Designing a minibinder for Chitinophaga RpoE

The target is the RNA polymerase sigma-24 subunit, RpoE, from Chitinophaga.

Target sequence: MARHSFDDEKYLQLFISGSEDAFDAIFKRYYEGLLQFAKVLLPYPTDEAEDIVAEMFCTLWHSRRQIAISTTLSAYLYVSVRNRVFDYYRKRKTIFNLSEDVLVETPGEDHQQPDRQLMYKDVTSQIQQLITQLPPQMQLVFKMHRYEGFSYDEIADLLNISVNSVKTHMFRALKILKTAYPILPIC

Starting binder sequence: MISFLKLLQAFASFLNPDSDEEEMDKALDKVDDKIEKYLKQNNITDKKYLRRQLKKFFRAAKKLQ

Predicted structure:
Amino acid sequence: MARHSFDDEKYLQLFISGSEDAFDAIFKRYYEGLLQFAKVLLPYPTDEAEDIVAEMFCTLWHSRRQIAISTTLSAYLYVSVRNRVFDYYRKRKTIFNLSEDVLVETPGEDHQQPDRQLMYKDVTSQIQQLITQLPPQMQLVFKMHRYEGFSYDEIADLLNISVNSVKTHMFRALKILKTAYPILPIC
Amino acid sequence: MISFLKLLQAFASFLNPDSDEEEMDKALDKVDDKIEKYLKQNNITDKKYLRRQLKKFFRAAKKLQ
């Protein structure tokens, strides 16, 4: 719950004025999500995702007094990382193309039963563990919508996939969560 | 309380733009107390991951110069 209460506008203003603490807060808030986003956009396992996100944050700090952001902070950061991934592809003459694969991941009993290993008291921790076990693109779409507040249209644009693919990923993610925890309040 | 930026600055203070991996590892050892403080205050358990992040950020900052 506290994850959704980050005051982007407050920290952005402090950051532009030179606050190191504001930079640290933005970094902690966004680094892992941006890293996962970069990893999904790259076609193979690689450590370039970490380099891309690190370069984005270093540029953000270096240019902090010259930045003009007309969008939300989250949109600015995700677009900045996406553009760096596009530059990576252009340097390697690789066509940027995410799979629009809409395969329903059928519950294999072992795959769809992480709750046998997640018998925690804290339901929030159990839900987080289950989310981390979702397929990578599905997990990313879920987090971008739920935690970052992106609309389905924004996610589709950022990932260069159809809105229907985004909807399908969300539907499957929610179904997996409901199957593992049938008594969970439905979001 | 130590921020990631302060930790990165402390790590970088032992390095030159030409520093290699061995020199970066030695610099990480010199700021190990600050690394442990950052891990504790942020409830991070993966020390090797934090050390790798610091090296990647140092390399990224070098490119801006």
């Amino acid at each position: 719950m506290a994850r959704h209460s980050f005051d982007d506008e407050k920290y952005l203003q402090l950051f532009i004025s030179g606050s190191e603490d504001a930079f640290d807060a933005i970094f902690k808030r966004y680094y892992e999500g941006l890293l996962q986003f970069a990893k999904v956009l790259l076609p193979y396992p690689t450590d370039e995702a970490e380099d891309i996100v690190a370069e984005m944050f270093c540029t953000l700090w270096h240019s902090r007094r010259q930045i003009a952001i007309s969008t939300t902070l989250s949109a600015y950061l995700y677009v900045s990382v996406r553009n760096r991934v596009f530059d990576y592809y252009r340097k390697r003459k690789t066509i940027f193309n995410l799979s629009e694969d809409v395969l329903v991941e059928t519950p294999g009993e072992d795959h769809q039963q992480p709750d046998r290993q997640l018998m925690y008291k804290d339901v929030t921790s159990q839900i987080q563990q289950l989310i981390t076990q979702l397929p990578p693109q599905m997990q990313l779409v879920f987090k971008m919508h739920r935690y970052e507040g992106f609309s389905y249209d924004e996610i589709a644009d950022l990932l260069n996939i159809s809105v229907n693919s985004v909807k399908t990923h969300m539907f499957r993610a929610l179904k997996i969560l409901k199957t593992a925890y049938p008594i969970l309040p439905i979001c | 309380m130590i921020s990631f930026l302060k930790l990165l600055q402390a790590f970088a203070s032992f390095l030159n733009p030409d520093s290699d991996e061995e020199e970066m590892d030695k610099a990480l050892d010199k700021v190990d107390d600050k690394i442990e403080k950052y891990l504790k205050q942020n409830n991070i358990t993966d020390k090797k991951y934090l050390r790798r992040q610091l090296k990647k950020f140092f390399r990224a900052a070098k490119k801006l110069q």

Every structure and effect described here comes from a computed prediction, not a measurement.

1. K6V with F57D: keep or toss, going by predicted binding? Prediction: Toss; binding is far worse than for the starting design, which remains the baseline. Binder Lys6, in the first helix, forms a salt bridge with target Glu20. Binder Phe57, in the third helix, nestles among the target's Phe27, Tyr31, Ala54, Phe57 and Cys58. The variant cannot be placed reliably on the target. Valine gives up the salt bridge and aspartate brings charge into a hydrophobic patch, so either could be responsible.

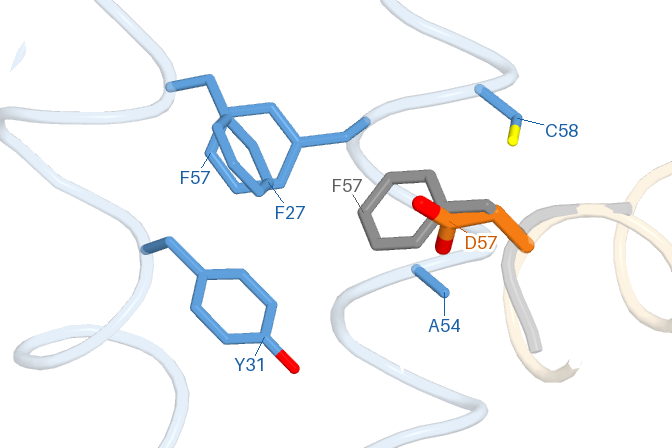
F57D, laid onto the earlier design's pose, with the old side chain in gray, the new one in orange and target Phe27, Tyr31, Ala54, Phe57 and Cys58 in blue. Each close-up shows one of several predicted models, with close polar atoms joined by dashes; the description keeps to bonds found in a majority of the models.

2. What is the expected affinity change for the K6R and F57M variant? Prediction: A large decrease, so the baseline stays. Arginine preserves the positive charge that faces target Glu20, and methionine is still hydrophobic, yet again no dependable bound structure emerges. A flexible chain may be a poor substitute for the binder's flat phenylalanine ring, although the effects of the two changes cannot be separated.

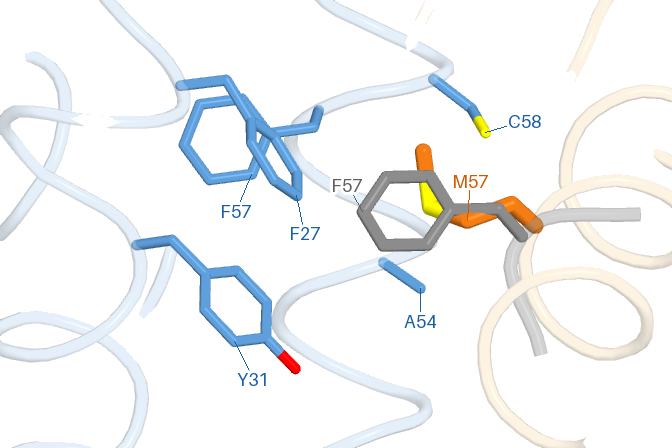
F57M beside target Phe27, Tyr31, Ala54, Phe57 and Cys58.

3. What's the predicted binding verdict on Y49H? Prediction: Favorable, with much stronger binding. Binder Tyr49, in the third helix, rests against target Tyr31, whereas histidine forms a hydrogen bond with target Glu32. The smaller ring, with nitrogens that can donate hydrogen bonds, seems well suited to this acidic neighbor. This design becomes the baseline.

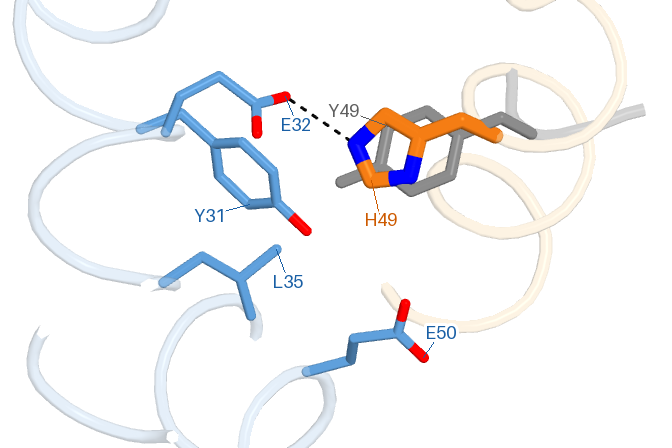
Y49H with target Tyr31, Glu32, Leu35 and Glu50.

4. After the Y38V change, does predicted binding go down? Prediction: Yes, sharply, and the baseline stays. Binder Tyr38, in the second helix, only grazes target Asp24, Phe27 and Lys28 in the baseline, yet with valine the binder's position becomes uncertain. Such light contacts hardly explain the loss. The ring may support the binder's own fold, and valine is also less comfortable in a helix.

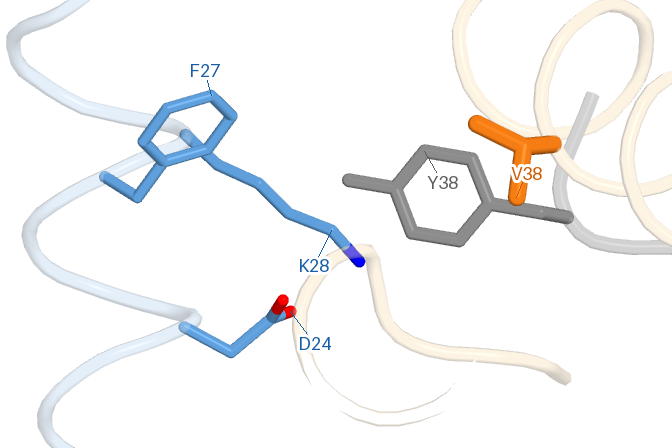
Y38V near target Asp24, Phe27 and Lys28.

5. Is P17E with I44L an expected upgrade over the baseline for binding? Prediction: Yes, it's an upgrade. Both positions lie in binder loops, and neither has a consistent contact with the target before or after. The contacts therefore offer no explanation, and neither change can take the credit alone. Both join His49 in the new baseline.

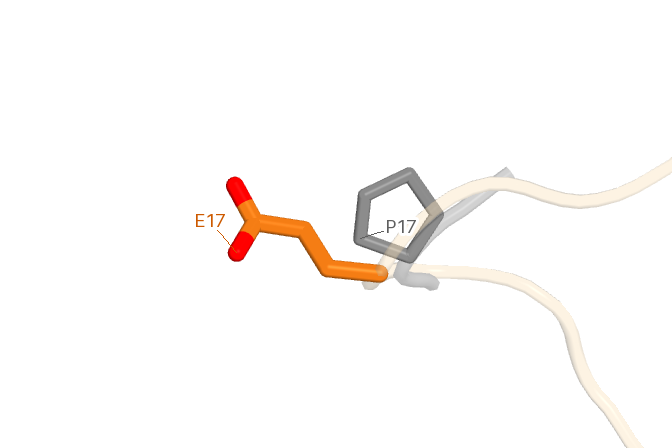
P17E, with no target residue close enough to be drawn.

6. K63D: keep or toss, going by predicted binding? Prediction: Toss; binding worsens. Binder Lys63, near the end of the third helix, makes a salt bridge with target Glu55. Aspartate puts a negative charge close to that same glutamate, so attraction probably gives way to repulsion.

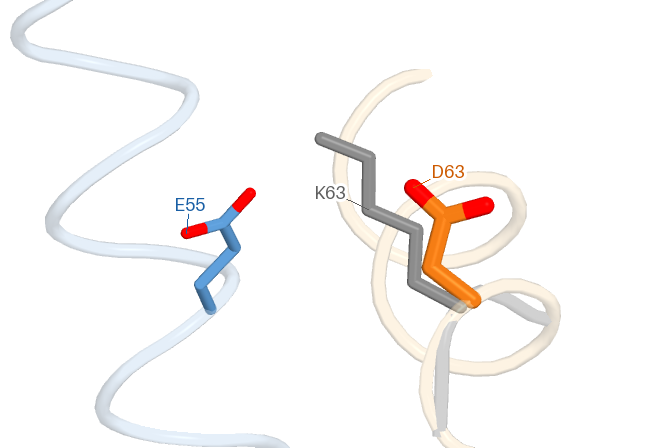
K63D next to target Glu55.

7. What is the expected affinity change for the F4Y variant? Prediction: A large decrease, so the change is dropped. Binder Phe4, in the first helix, lies against target Phe27 and has a backbone hydrogen bond to target Asp24. Tyrosine keeps the contact with Phe27, but the hydrogen bond disappears. Its added hydroxyl may be hard to accommodate in this hydrophobic spot and may nudge the helix aside.

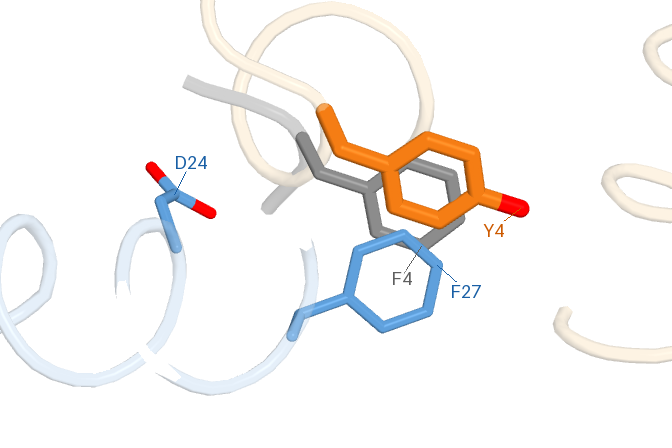
F4Y with target Asp24 and Phe27.

8. What's the predicted binding verdict on Q9K with R52S? Prediction: Unfavorable, with much weaker binding, and neither change is kept. In the binder's first helix, Lys9 gains a salt bridge to target Glu20, which Gln9 only brushed. In the third, Arg52 leans on target Glu50 and pairs with its charge, while serine has no lasting target contact. Binder Lys56 also loses its packing against target Asp51. The new salt bridge does not rescue the design, but the blame cannot be assigned to either change alone.

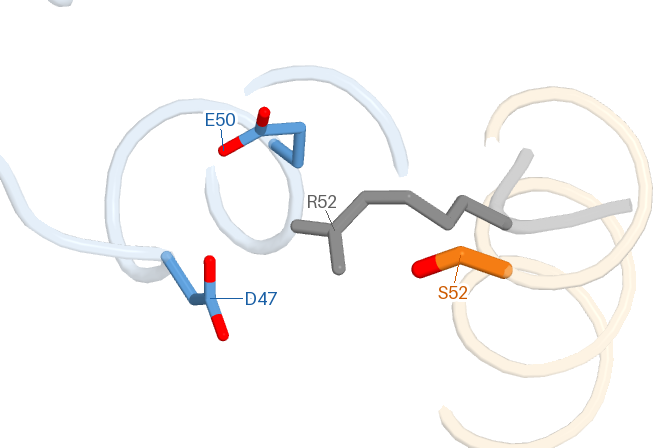
R52S near target Asp47 and Glu50.

9. After the R52Y change, does predicted binding go down? Prediction: Yes, it goes down, and Arg52 stays in the binder. Tyrosine still lies against target Glu50 and adds a hydrogen bond to target Asp47, but it cannot form arginine's salt bridge with Glu50. A neutral ring appears to suit this acidic edge less well, even with a hydrogen bond of its own.

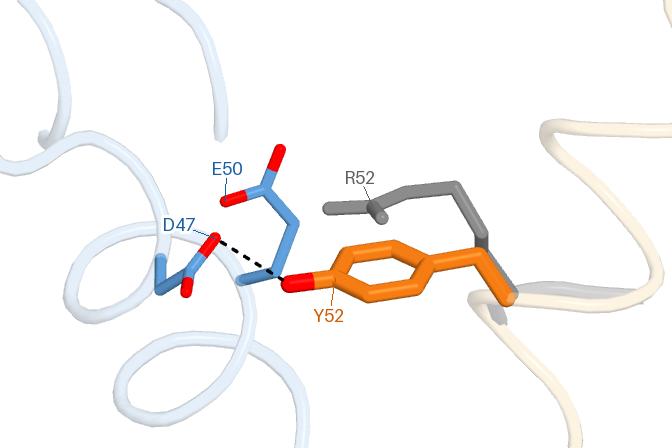
R52Y with target Asp47 and Glu50.

10. Is A61I an expected upgrade over the baseline for binding? Prediction: No, it's a downgrade, and it is set aside. Binder Ala61, in the third helix, makes only slight contact with target Cys58, and the same is true of isoleucine. The contacts do not account for the drop. The branched side chain may crowd its neighbors or favor the helix less than alanine does.

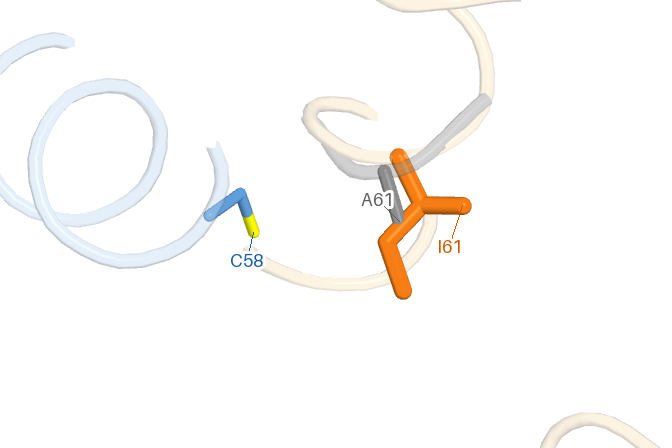
A61I beside target Cys58.

11. Q53E: keep or toss, going by predicted binding? Prediction: Toss; binding worsens greatly. Binder Gln53, in the third helix, sits against target Tyr31, and with glutamate no reliable placement is found. The two side chains are nearly the same shape, which points to the charge. A carboxylate is probably unwelcome against an aromatic ring, with target Glu32 and Glu50 also in the vicinity.

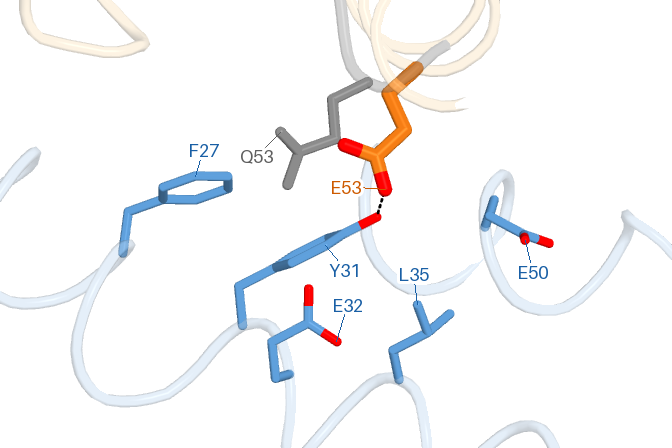
Q53E among target Phe27, Tyr31, Glu32, Leu35 and Glu50.

12. What is the expected affinity change for the H49Y variant? Prediction: A large decrease, so the binder keeps His49. Restoring tyrosine removes the hydrogen bond to target Glu32 and leaves only glancing contacts with target Tyr31, Glu32, Leu35 and Glu50. Binder Lys56 also stops packing against target Asp51. This mirrors design 3 and suggests that histidine's advantage persists with the two loop changes in place.

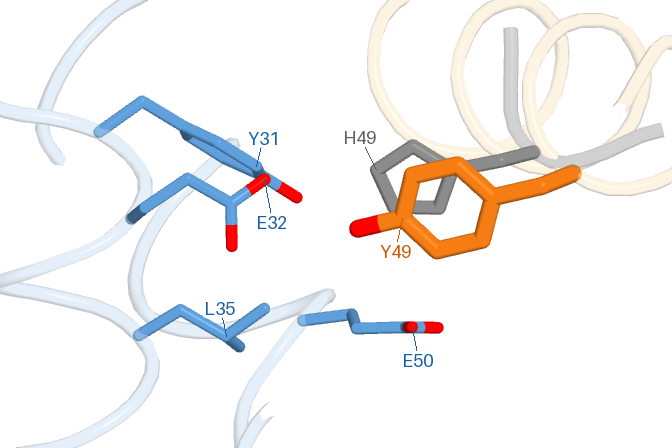
H49Y with target Tyr31, Glu32, Leu35 and Glu50.

13. What's the predicted binding verdict on S3R with R52N? Prediction: Unfavorable, with much weaker binding, so the baseline stands. Binder Ser3, just before the first helix, touches target Asp24. Arginine keeps that contact and reaches target Glu20 and Asp21, forming salt bridges with both. Binder Asn52, meanwhile, loses the salt bridge to target Glu50 and has no stable contact in its place. This design alone cannot show which change does the harm.

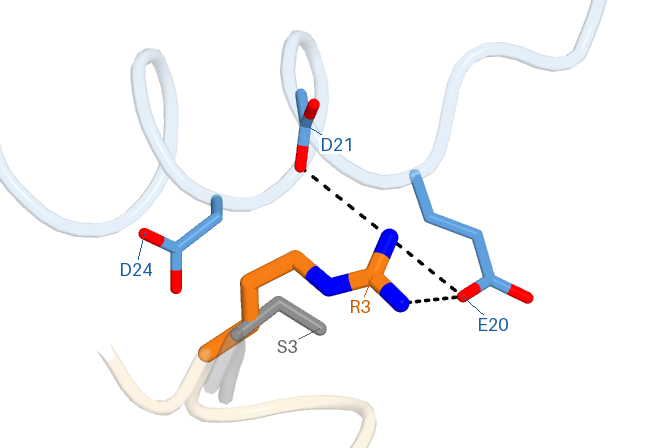
S3R with target Glu20, Asp21 and Asp24.

14. After the R52Q change, does predicted binding go down? Prediction: Yes, steeply, and the change is discarded. Binder Gln52 retains neither arginine's packing nor its salt bridge with target Glu50, and it finds no other regular partner. Losing touch with this acidic edge may contribute, though that need not be the whole explanation.

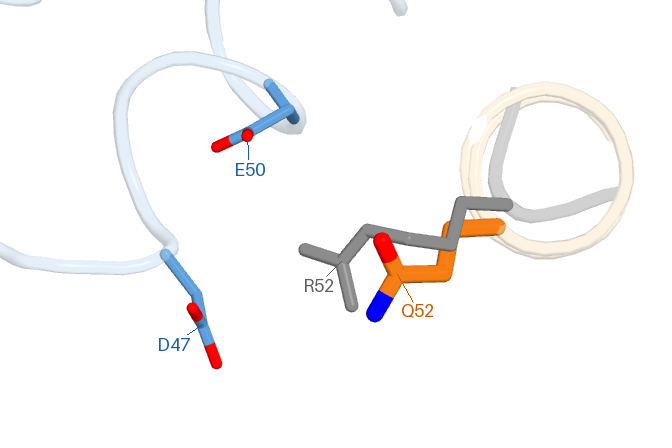
R52Q near target Asp47 and Glu50.

15. Is N42D with L64S an expected upgrade over the baseline for binding? Prediction: No, it's a downgrade, and neither change is carried forward. In the binder's second helix, Asn42 hydrogen-bonds to target Lys28, and aspartate turns this into a close salt bridge. At the end of the third helix, Leu64 covers target Cys58 and His62, which serine scarcely reaches. The lost hydrophobic cover may outweigh the new charge pair, but neither change is tested alone.

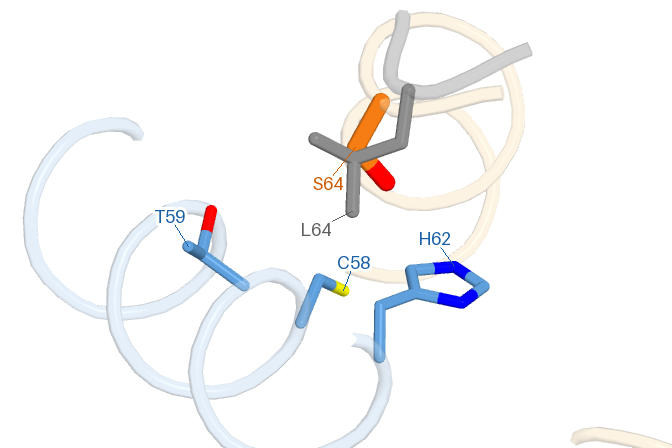
L64S beside target Cys58, Thr59 and His62.

16. R52N: keep or toss, going by predicted binding? Prediction: Either; binding is about the same, and the baseline keeps Arg52. Binder Asn52 only skims target Glu50, so the salt bridge appears dispensable here. The contacts do not make clear why asparagine is tolerated when glutamine and tyrosine are not. The result also suggests that S3R, alone or in combination, causes the loss in design 13 despite its added salt bridges.

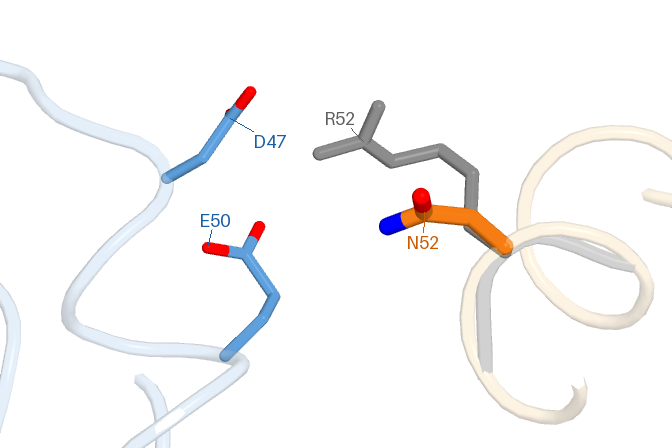
R52N near target Asp47 and Glu50.

17. What is the expected affinity change for the K56E variant? Prediction: A large decrease, leaving the baseline as it is. Binder Lys56, in the third helix, lies along target Glu50 and Asp51 and forms a salt bridge with Asp51. With glutamate, the bound arrangement is too uncertain to read. Reversing the charge probably makes this cluster of acidic residues repel the helix.

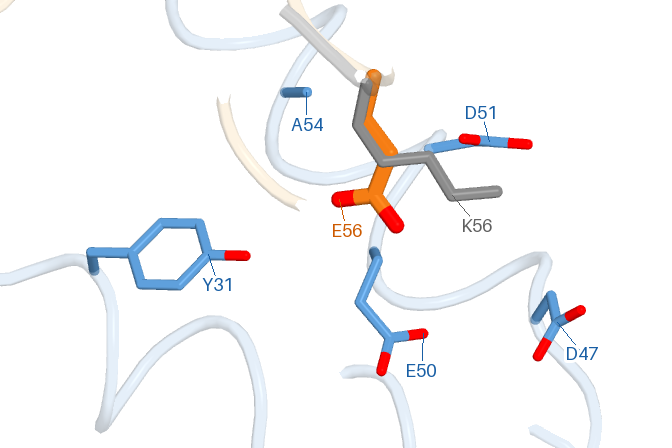
K56E among target Tyr31, Asp47, Glu50, Asp51 and Ala54.

18. What's the predicted binding verdict on Q53I? Prediction: Favorable, with stronger binding, and the change is kept. Binder Gln53 rests on target Tyr31, while isoleucine contacts both Tyr31 and Phe27. Binder His49 also settles against target Glu32, in addition to hydrogen-bonding with it. Together with design 11, this suggests that the aromatic surface prefers a hydrophobic side chain to a polar one and tolerates a negative charge poorly.

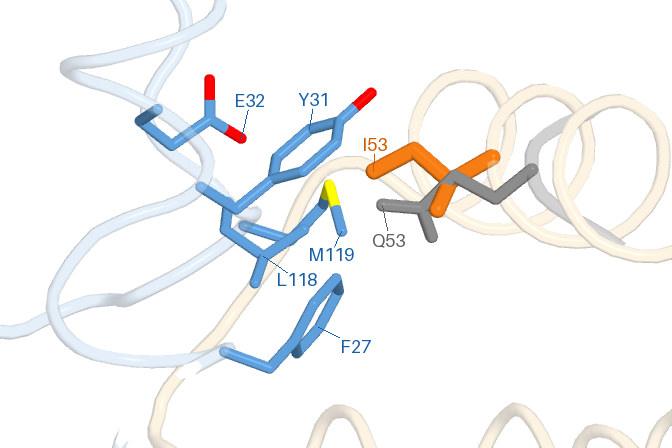
Q53I with target Phe27, Tyr31, Glu32, Leu118 and Met119.

Design 18 is the best overall, carrying P17E, I44L, Y49H and Q53I. Its interface is modelled with confidence, and it is predicted to bind far better than the starting design.

Final binder sequence: MISFLKLLQAFASFLNEDSDEEEMDKALDKVDDKIEKYLKQNNLTDKKHLRRILKKFFRAAKKLQ

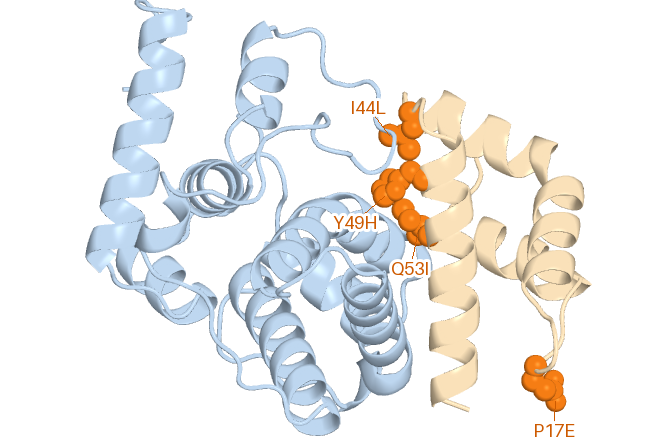
The whole final complex, with the target in pale blue, the binder in pale orange and the side chains that differ from the start as orange spheres.

For this target, the predictions favor a hydrophobic center with polar and positive side chains around it. Binder Phe4, Ile53 and Phe57 meet target Phe27, and the latter two also cover target Tyr31. Binder Ala60 and Leu64 extend the surface over target Cys58, while binder Leu5 contacts target Phe23 and Trp61. Of these, only positions 4 and 53 are tested singly, and they favor phenylalanine and isoleucine respectively.

Around the edge, the predictions favor binder His49 for its hydrogen bond to target Glu32, and binder Lys56 and Lys63 opposite target Asp51 and Glu55. Binder Lys6 pairs with target Glu20, and binder Asn42 hydrogen-bonds to target Lys28, though neither is changed alone. Binder position 52, facing target Asp47 and Glu50, does about as well with asparagine as with arginine. Binder Tyr38 and Ala61 seem worth keeping despite their light contacts.

The predictions argue against negative charge at binder positions 53, 56 and 63, tyrosine at 4, 49 and 52, and glutamine at 52. They also caution against judging a design by its new salt bridges, since every variant that gains one through a paired change is expected to bind more weakly overall.